# Changing a minibinder against a bacterial thiamine-binding protein domain

The surface this binder covers combines one face of a helix with neighbouring strands, mixing hydrophobic and charged side chains. It belongs to a bacterial thiamine-binding protein domain-containing protein.

Target sequence: MSIIVSTHYHVSGVKNDNDVRKALQALYDIFASGGLGQATFEITDHEYARLVVKHKDDVIPSVPAMNEALAKAGNYEIVQ

Starting minibinder, 75 residues: SDEEYADPDPRFRNLRPSEVQVFVERDPKYGDWVRIEIDAASLAPGKRVFLMDPSRAGGLAFLRRLKLASLLPPD

Computed backbone of the complex, before any changes:
Amino acid sequence: MSIIVSTHYHVSGVKNDNDVRKALQALYDIFASGGLGQATFEITDHEYARLVVKHKDDVIPSVPAMNEALAKAGNYEIVQ
Amino acid sequence: SDEEYADPDPRFRNLRPSEVQVFVERDPKYGDWVRIEIDAASLAPGKRVFLMDPSRAGGLAFLRRLKLASLLPPD
Repeated sequence: MSIIVSTHYHVSGVKNDNDVRKALQALYDIFASGGLGQATFEITDHEYARLVVKHKDDVIPSVPAMNEALAKAGNYEIVQ
Repeated sequence: SDEEYADPDPRFRNLRPSEVQVFVERDPKYGDWVRIEIDAASLAPGKRVFLMDPSRAGGLAFLRRLKLASLLPPD
């Protein structure tokens, strides 16, 4: 029995739909090796976009791996 | 599996078709990606949510659970 949970991050640099496309494509490049299943961005009036990552509860998302992928895609960084 | 991740956030359960746009984007590595844009004024002022699934099948599964499968452009 597996439980799907969500972990949330704030991400600098993601301001529009083109940024979201580039950032999500970069994150999906690592998802198979990282055990992550789905990601979305929420853009609001807040300074940082919110990244929501769905994953199984026995998997810990790797912030360093995600930041490495994001940095290759653009000036995107998980800030917390 | 893709179906385990397709369950929608409860916030999205009552979205109207007018609040959602669905695009298919070709990607050299992944083929067709489904991009779902939610203008979620009904959820919170100023919130826009983007979801991308790396396949038509994954995107369709998600949209079916929202009763919005008709928004997926034909192949």

All structures and outcomes here are predictions, not measurements. Each trial is compared with the reference, the best design so far. Positions refer to the binder, while residues written like Y28 are the target's unless marked otherwise.

## F to Y at position 50

This strand phenylalanine touches D17, V20 and I43 and pairs with the F41 backbone. Does tyrosine tend to improve or spoil binding?

It greatly improves predicted binding and becomes the reference. Tyrosine keeps those contacts, rests against F41 and hydrogen-bonds to D17, which may help in this setting.

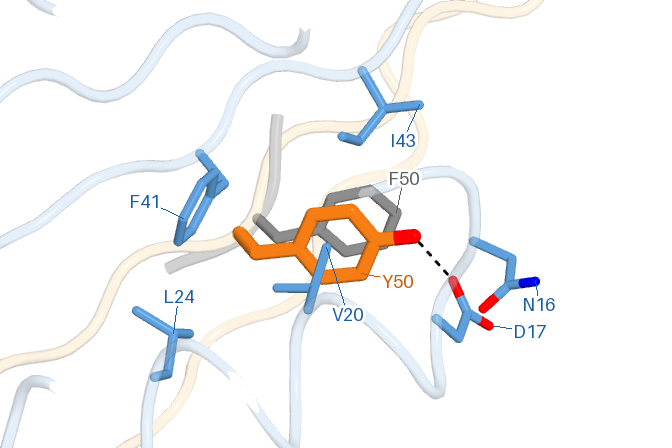
F (gray) to Y (orange) at position 50, with target residues including D17, V20, F41 and I43 in blue. These views use one predicted model apiece and draw its polar contacts as dashes; some don't hold up in repeat predictions, and the text doesn't count them.

## W to D at position 33

This strand tryptophan lies against L24, Q25 and Y28. Should we expect aspartate to boost binding?

No, expect a steep decline. Aspartate reaches only Y28, and is probably too small and polar to cover this helix face.

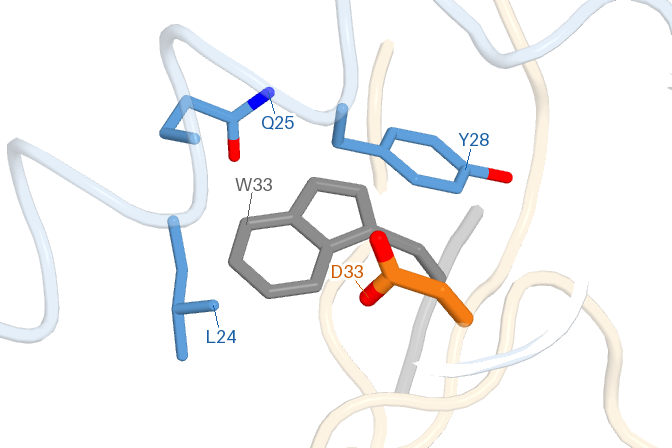
W to D at position 33, with target L24, Q25 and Y28.

## D to F at position 27

This loop aspartate hydrogen-bonds to Q25, touches Y28 and sits near the similarly charged D29. Does phenylalanine enhance binding?

No, it reduces predicted binding. The ring merely leans on Q25, so the lost contacts may outweigh any relief from repulsion.

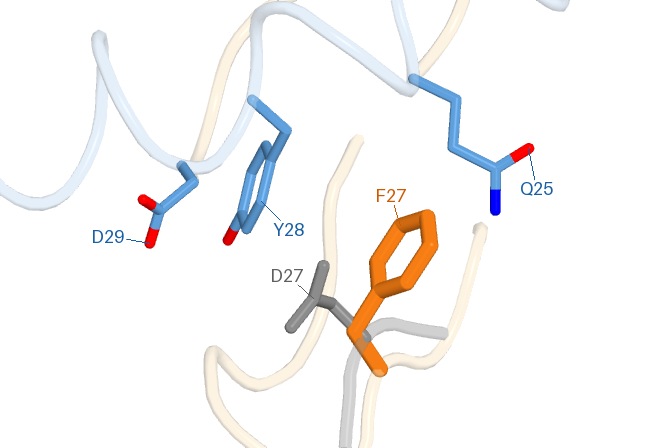
D to F at position 27, with target Q25, Y28 and D29.

## R to Y at position 11, R to K at position 35

The binder's loop R11 forms a salt bridge with E42, and its strand R35 lies along R21 and L24. Do tyrosine and lysine make it stick better?

No, modelled binding is much worse. Tyrosine hydrogen-bonds to E42, while lysine finds no lasting partner. Lost helix coverage may matter, but neither change is tested alone.

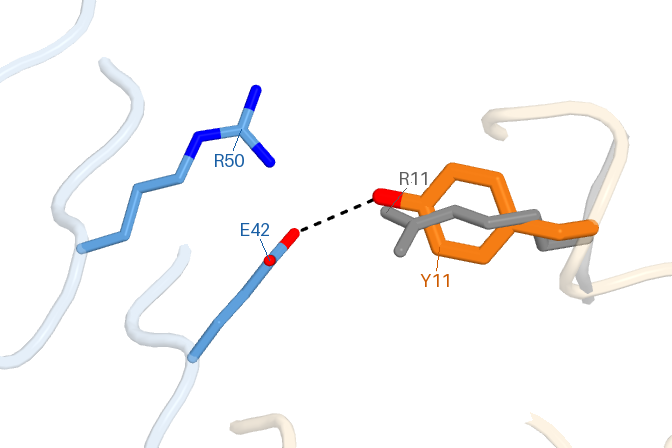
R to Y at position 11, with target E42 and R50.

## Y to V at position 50

The tyrosine contacts D17, V20, F41 and I43. Is a valine variant at least as good as the reference?

No, it is predicted to fall far short. Only the V20 contact survives, and even the backbone bond to F41 goes, suggesting that the ring helps seat the strand.

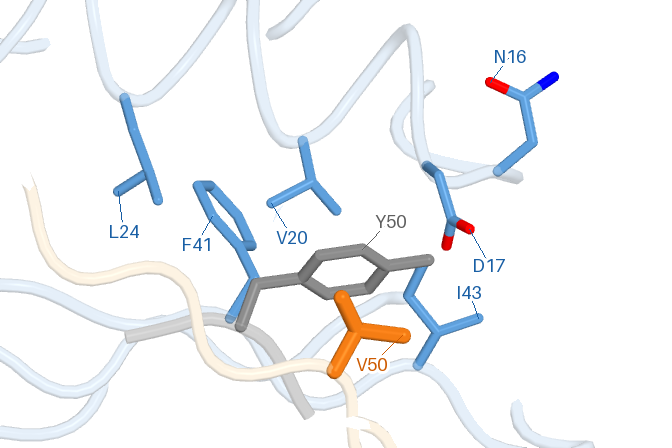
Y to V at position 50, with target D17, V20, F41 and I43.

## Y to H at position 30, V to G at position 49

The loop tyrosine meets Y28, D29 and A32, and the strand valine touches E42. Are histidine and glycine a good idea or a bad one?

A bad one: predicted binding drops sharply. No reliable bound arrangement emerges, so contacts cannot explain why. Glycine might loosen the strand, though either change could be responsible.

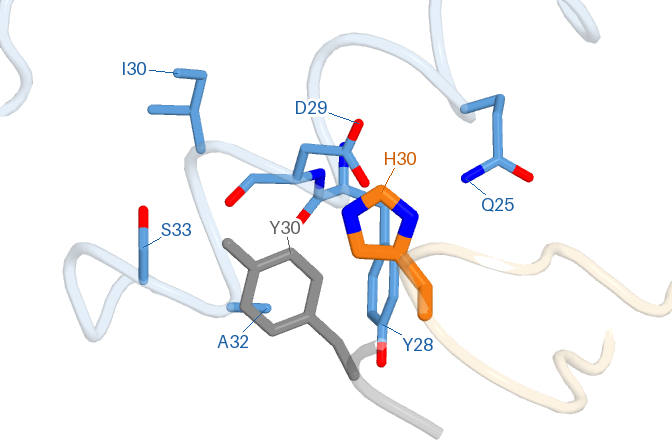
Y to H at position 30, overlaid on the earlier pose, with target Y28, D29 and A32.

## M to F at position 52

This strand methionine nestles among L24, Y28 and F31 and pairs with the A39 backbone. Does phenylalanine tend to improve or spoil binding?

It badly spoils computed binding. The ring keeps L24 and Y28 but loses F31 and the backbone bond, perhaps because it cannot bend as methionine does.

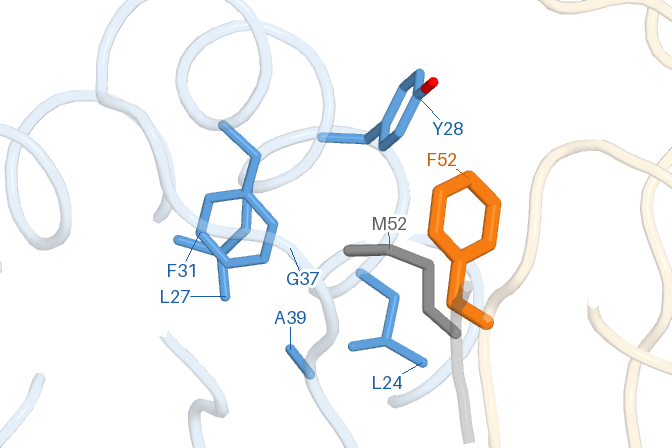
M to F at position 52, with target L24, Y28, F31 and A39.

## Y to F at position 5

This loop tyrosine touches I4, G37, Q38, K54 and H55. Should we expect a boost from phenylalanine?

No, expect about the same binding. The contacts all persist, including backbone hydrogen bonds, so the hydroxyl seems dispensable. The reference keeps tyrosine.

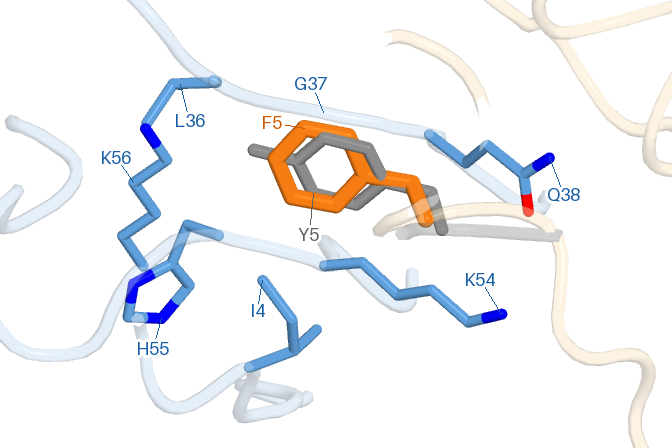
Y to F at position 5, with target I4, G37, Q38, K54 and H55.

## D to Y at position 53

This strand aspartate touches and hydrogen-bonds to Q38. Does tyrosine enhance binding?

Yes, it enhances predicted binding and joins the reference. The ring rests on Q38 without that hydrogen bond, while binder M52 gains a backbone bond to Q38. A broader side chain may settle the strand better.

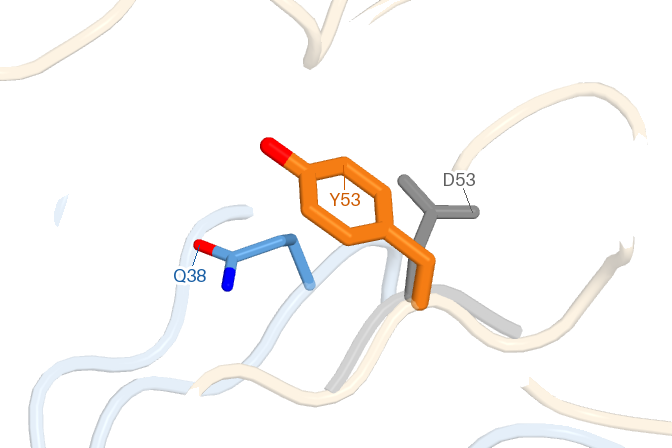
D to Y at position 53, with target Q38.

## E to N at position 4, Y to E at position 50

The loop glutamate touches I4, and the tyrosine sits among D17, V20, F41 and I43. Do these changes make the binder stick better?

No, predicted binding is far worse, and the binder's placement is uncertain. Putting an acid instead of a ring near D17 is a plausible cause, but it is not isolated.

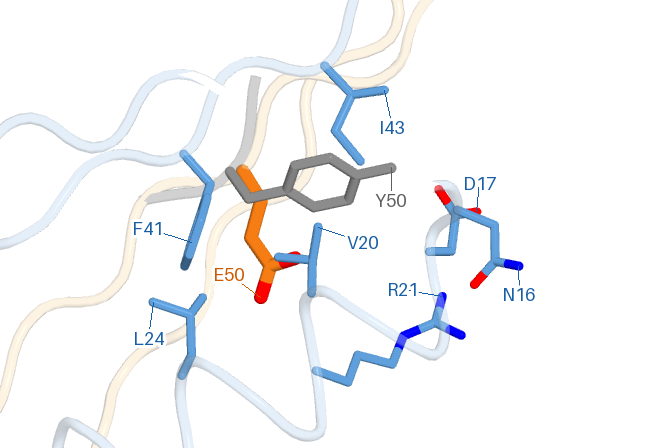
Y to E at position 50, overlaid on the earlier pose, with target D17, V20, F41 and I43.

## Y to R at position 50

The tyrosine hydrogen-bonds to D17 and covers V20, F41 and I43. Does arginine at least match the reference?

No, it falls far short in the prediction. Arginine forms a salt bridge with D17, but the binder shifts and backbone pairing moves from F41 to I43. Charge apparently cannot replace the ring's fit.

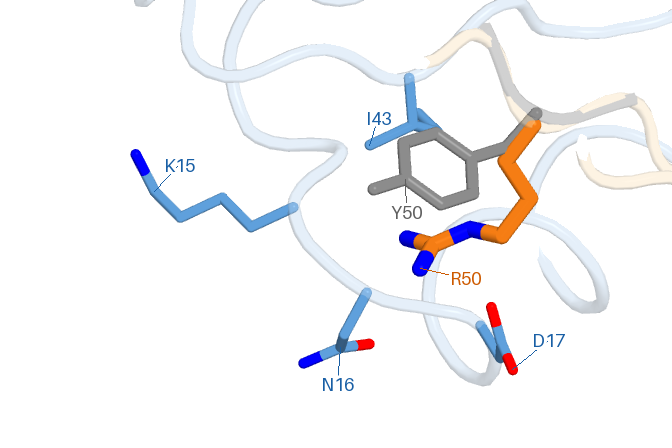
Y to R at position 50, with the old binder overlaid on the new pose, near target D17 and I43.

## Y to D at position 50, P to A at position 54

The tyrosine contacts D17, V20, F41 and I43, and the loop proline meets Y28 and G37. Are aspartate and alanine a good idea?

No, modelled binding plunges. Aspartate keeps V20 and the F41 backbone bond but brings negative charge beside D17. Alanine loses Y28 and pairs with the G37 backbone. Ring loss probably contributes, though both changes may matter.

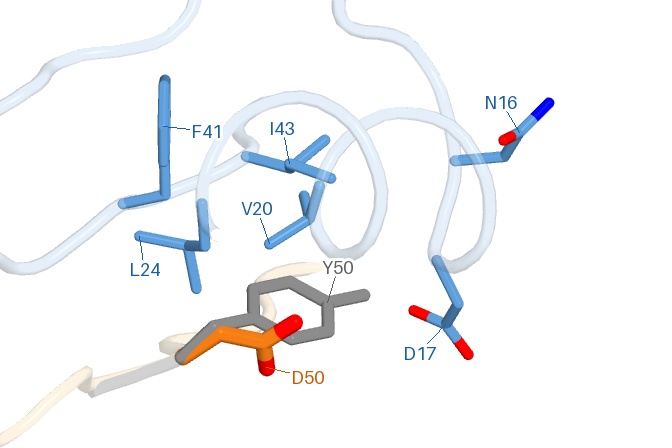
Y to D at position 50, with target D17, V20, F41 and I43.

## Y to I at position 30

The tyrosine now spans Y28, D29, A32 and S33. Does isoleucine tend to improve or spoil binding?

It tends to spoil predicted binding. Isoleucine keeps only Y28 and D29, while binder K47 loses its bridge to E42 and binder M52 its bond to Q38. These distant losses may contribute.

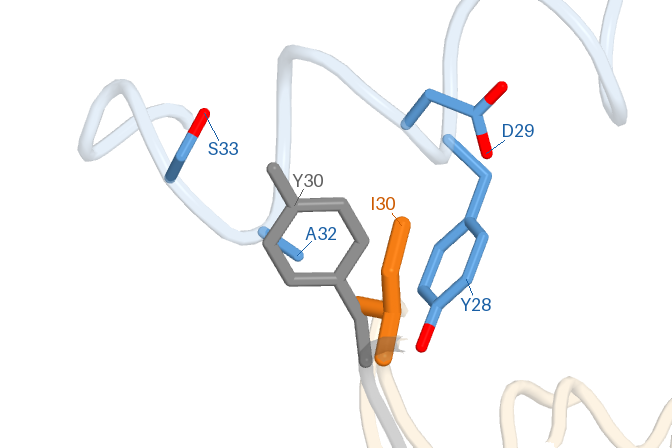
Y to I at position 30, with target Y28, D29, A32 and S33.

## R to E at position 11, R to V at position 48

These loop arginines form salt bridges with E42 and D17, respectively. Should we expect glutamate and valine to boost binding?

No, expect little difference, and the reference stays. Both bridges vanish and glutamate faces the acidic E42, but valine retains backbone pairing with I43. A new bridge from binder D9 to K54 may compensate.

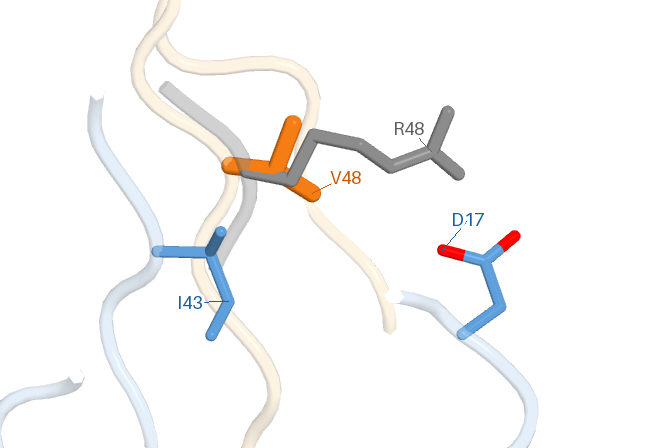
R to V at position 48, with target D17 and I43.

## W to I at position 33, R to W at position 35

The tryptophan covers L24, Q25 and Y28, and the arginine touches R21 and L24. Does this pair of changes enhance binding?

No, it reduces computed binding. Isoleucine reaches only Y28, while the new tryptophan takes over L24 and Q25. Moving the ring along the strand seems an incomplete replacement for the original pair.

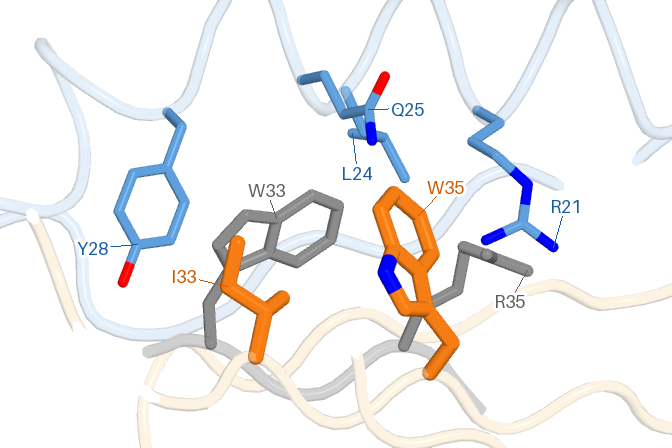
W to I at position 33 and R to W at position 35, with target R21, L24, Q25 and Y28.

## Y to S at position 30

The tyrosine lies across Y28, D29, A32 and S33. Does serine make the binder stick better?

No, predicted binding stays roughly level, and the reference stands. Serine touches only Y28, to which binder D27 gains a hydrogen bond. The contacts do not clearly explain why serine is tolerated and isoleucine is not.

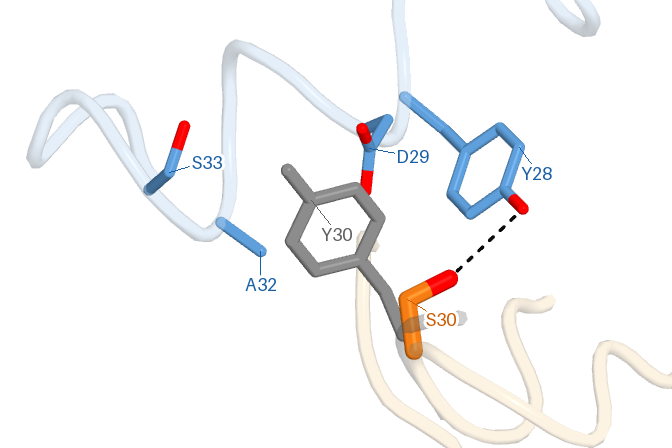
Y to S at position 30, with target Y28, D29, A32 and S33.

## D to E at position 7, Y to F at position 50

The loop aspartate makes a backbone hydrogen bond to K54, and the tyrosine hydrogen-bonds to D17. Is this variant at least as good as the reference?

Yes, it is predicted to surpass it, and both changes carry forward. Glutamate only grazes K54. Phenylalanine contacts D17, V20, R21 and F41 and keeps the backbone pairing. Elsewhere, binder Y5 bonds to the K56 backbone and binder K47 bridges to D45. Neither change can take sole credit, but the hydroxyl appears unnecessary here, despite tyrosine's earlier gain.

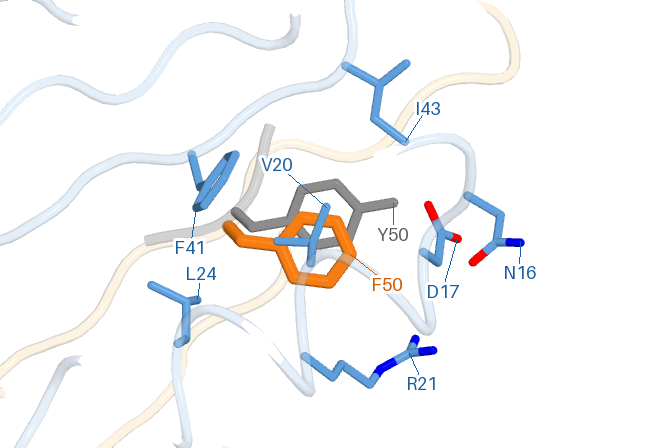
Y to F at position 50, with target D17, V20, R21 and F41.

## M to W at position 52

The methionine fits among L24, Y28, F31 and A39. Is tryptophan a good idea or a bad one?

A bad one: predicted binding falls steeply. The binder shifts, and the ring lands on D17, V20 and L24, probably because it is too bulky for methionine's site.

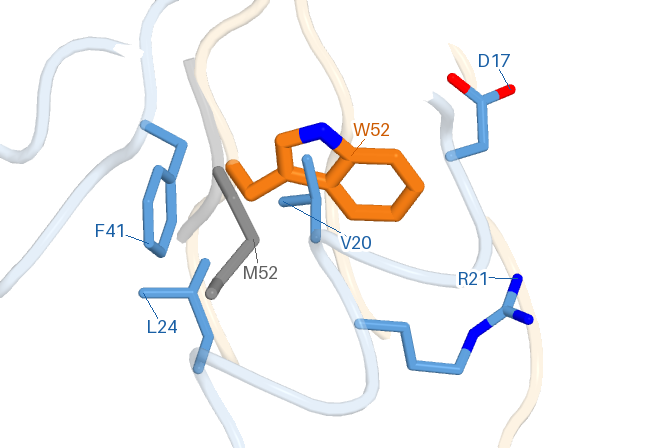
M to W at position 52, with the old binder overlaid on the new pose, near target D17, V20 and L24.

## The resulting design

The best design carries D to E at position 7 and D to Y at position 53, with position 50 back at phenylalanine. It is predicted to bind far better than the start, through a confidently modelled interface.

Final sequence: SDEEYAEPDPRFRNLRPSEVQVFVERDPKYGDWVRIEIDAASLAPGKRVFLMYPSRAGGLAFLRRLKLASLLPPD

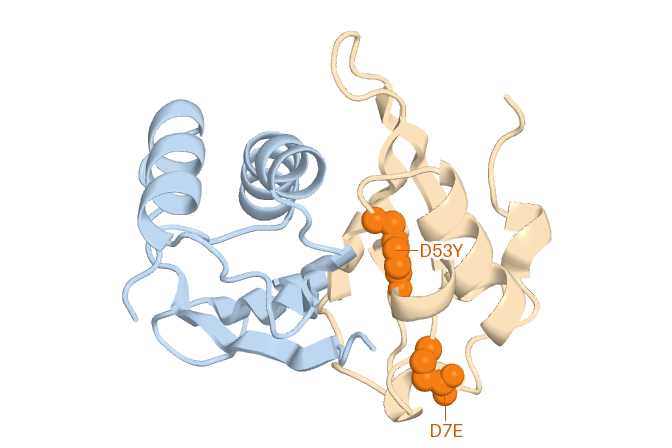
The final complex, with the target pale blue, the binder pale orange and side chains that differ from the start as orange spheres.

## What this target wants

The predictions favor a binder strand paired with the backbone of target A39 and F41. It needs an aromatic ring, F or Y, at position 50 beside V20, and flexible methionine at position 52 among L24, Y28 and F31. Tyrosine at position 53 suits Q38 better than aspartate does.

Against the helix, they favor tryptophan at position 33, hydrogen-bonding aspartate at position 27 and, less certainly, arginine at position 35. Position 5 accepts tyrosine or phenylalanine, position 30 accepts tyrosine or serine, and the salt bridges from positions 11 and 48 appear replaceable.

They argue against small or charged residues at position 50, rings at positions 27 and 52, isoleucine at position 30, and shrinking position 33.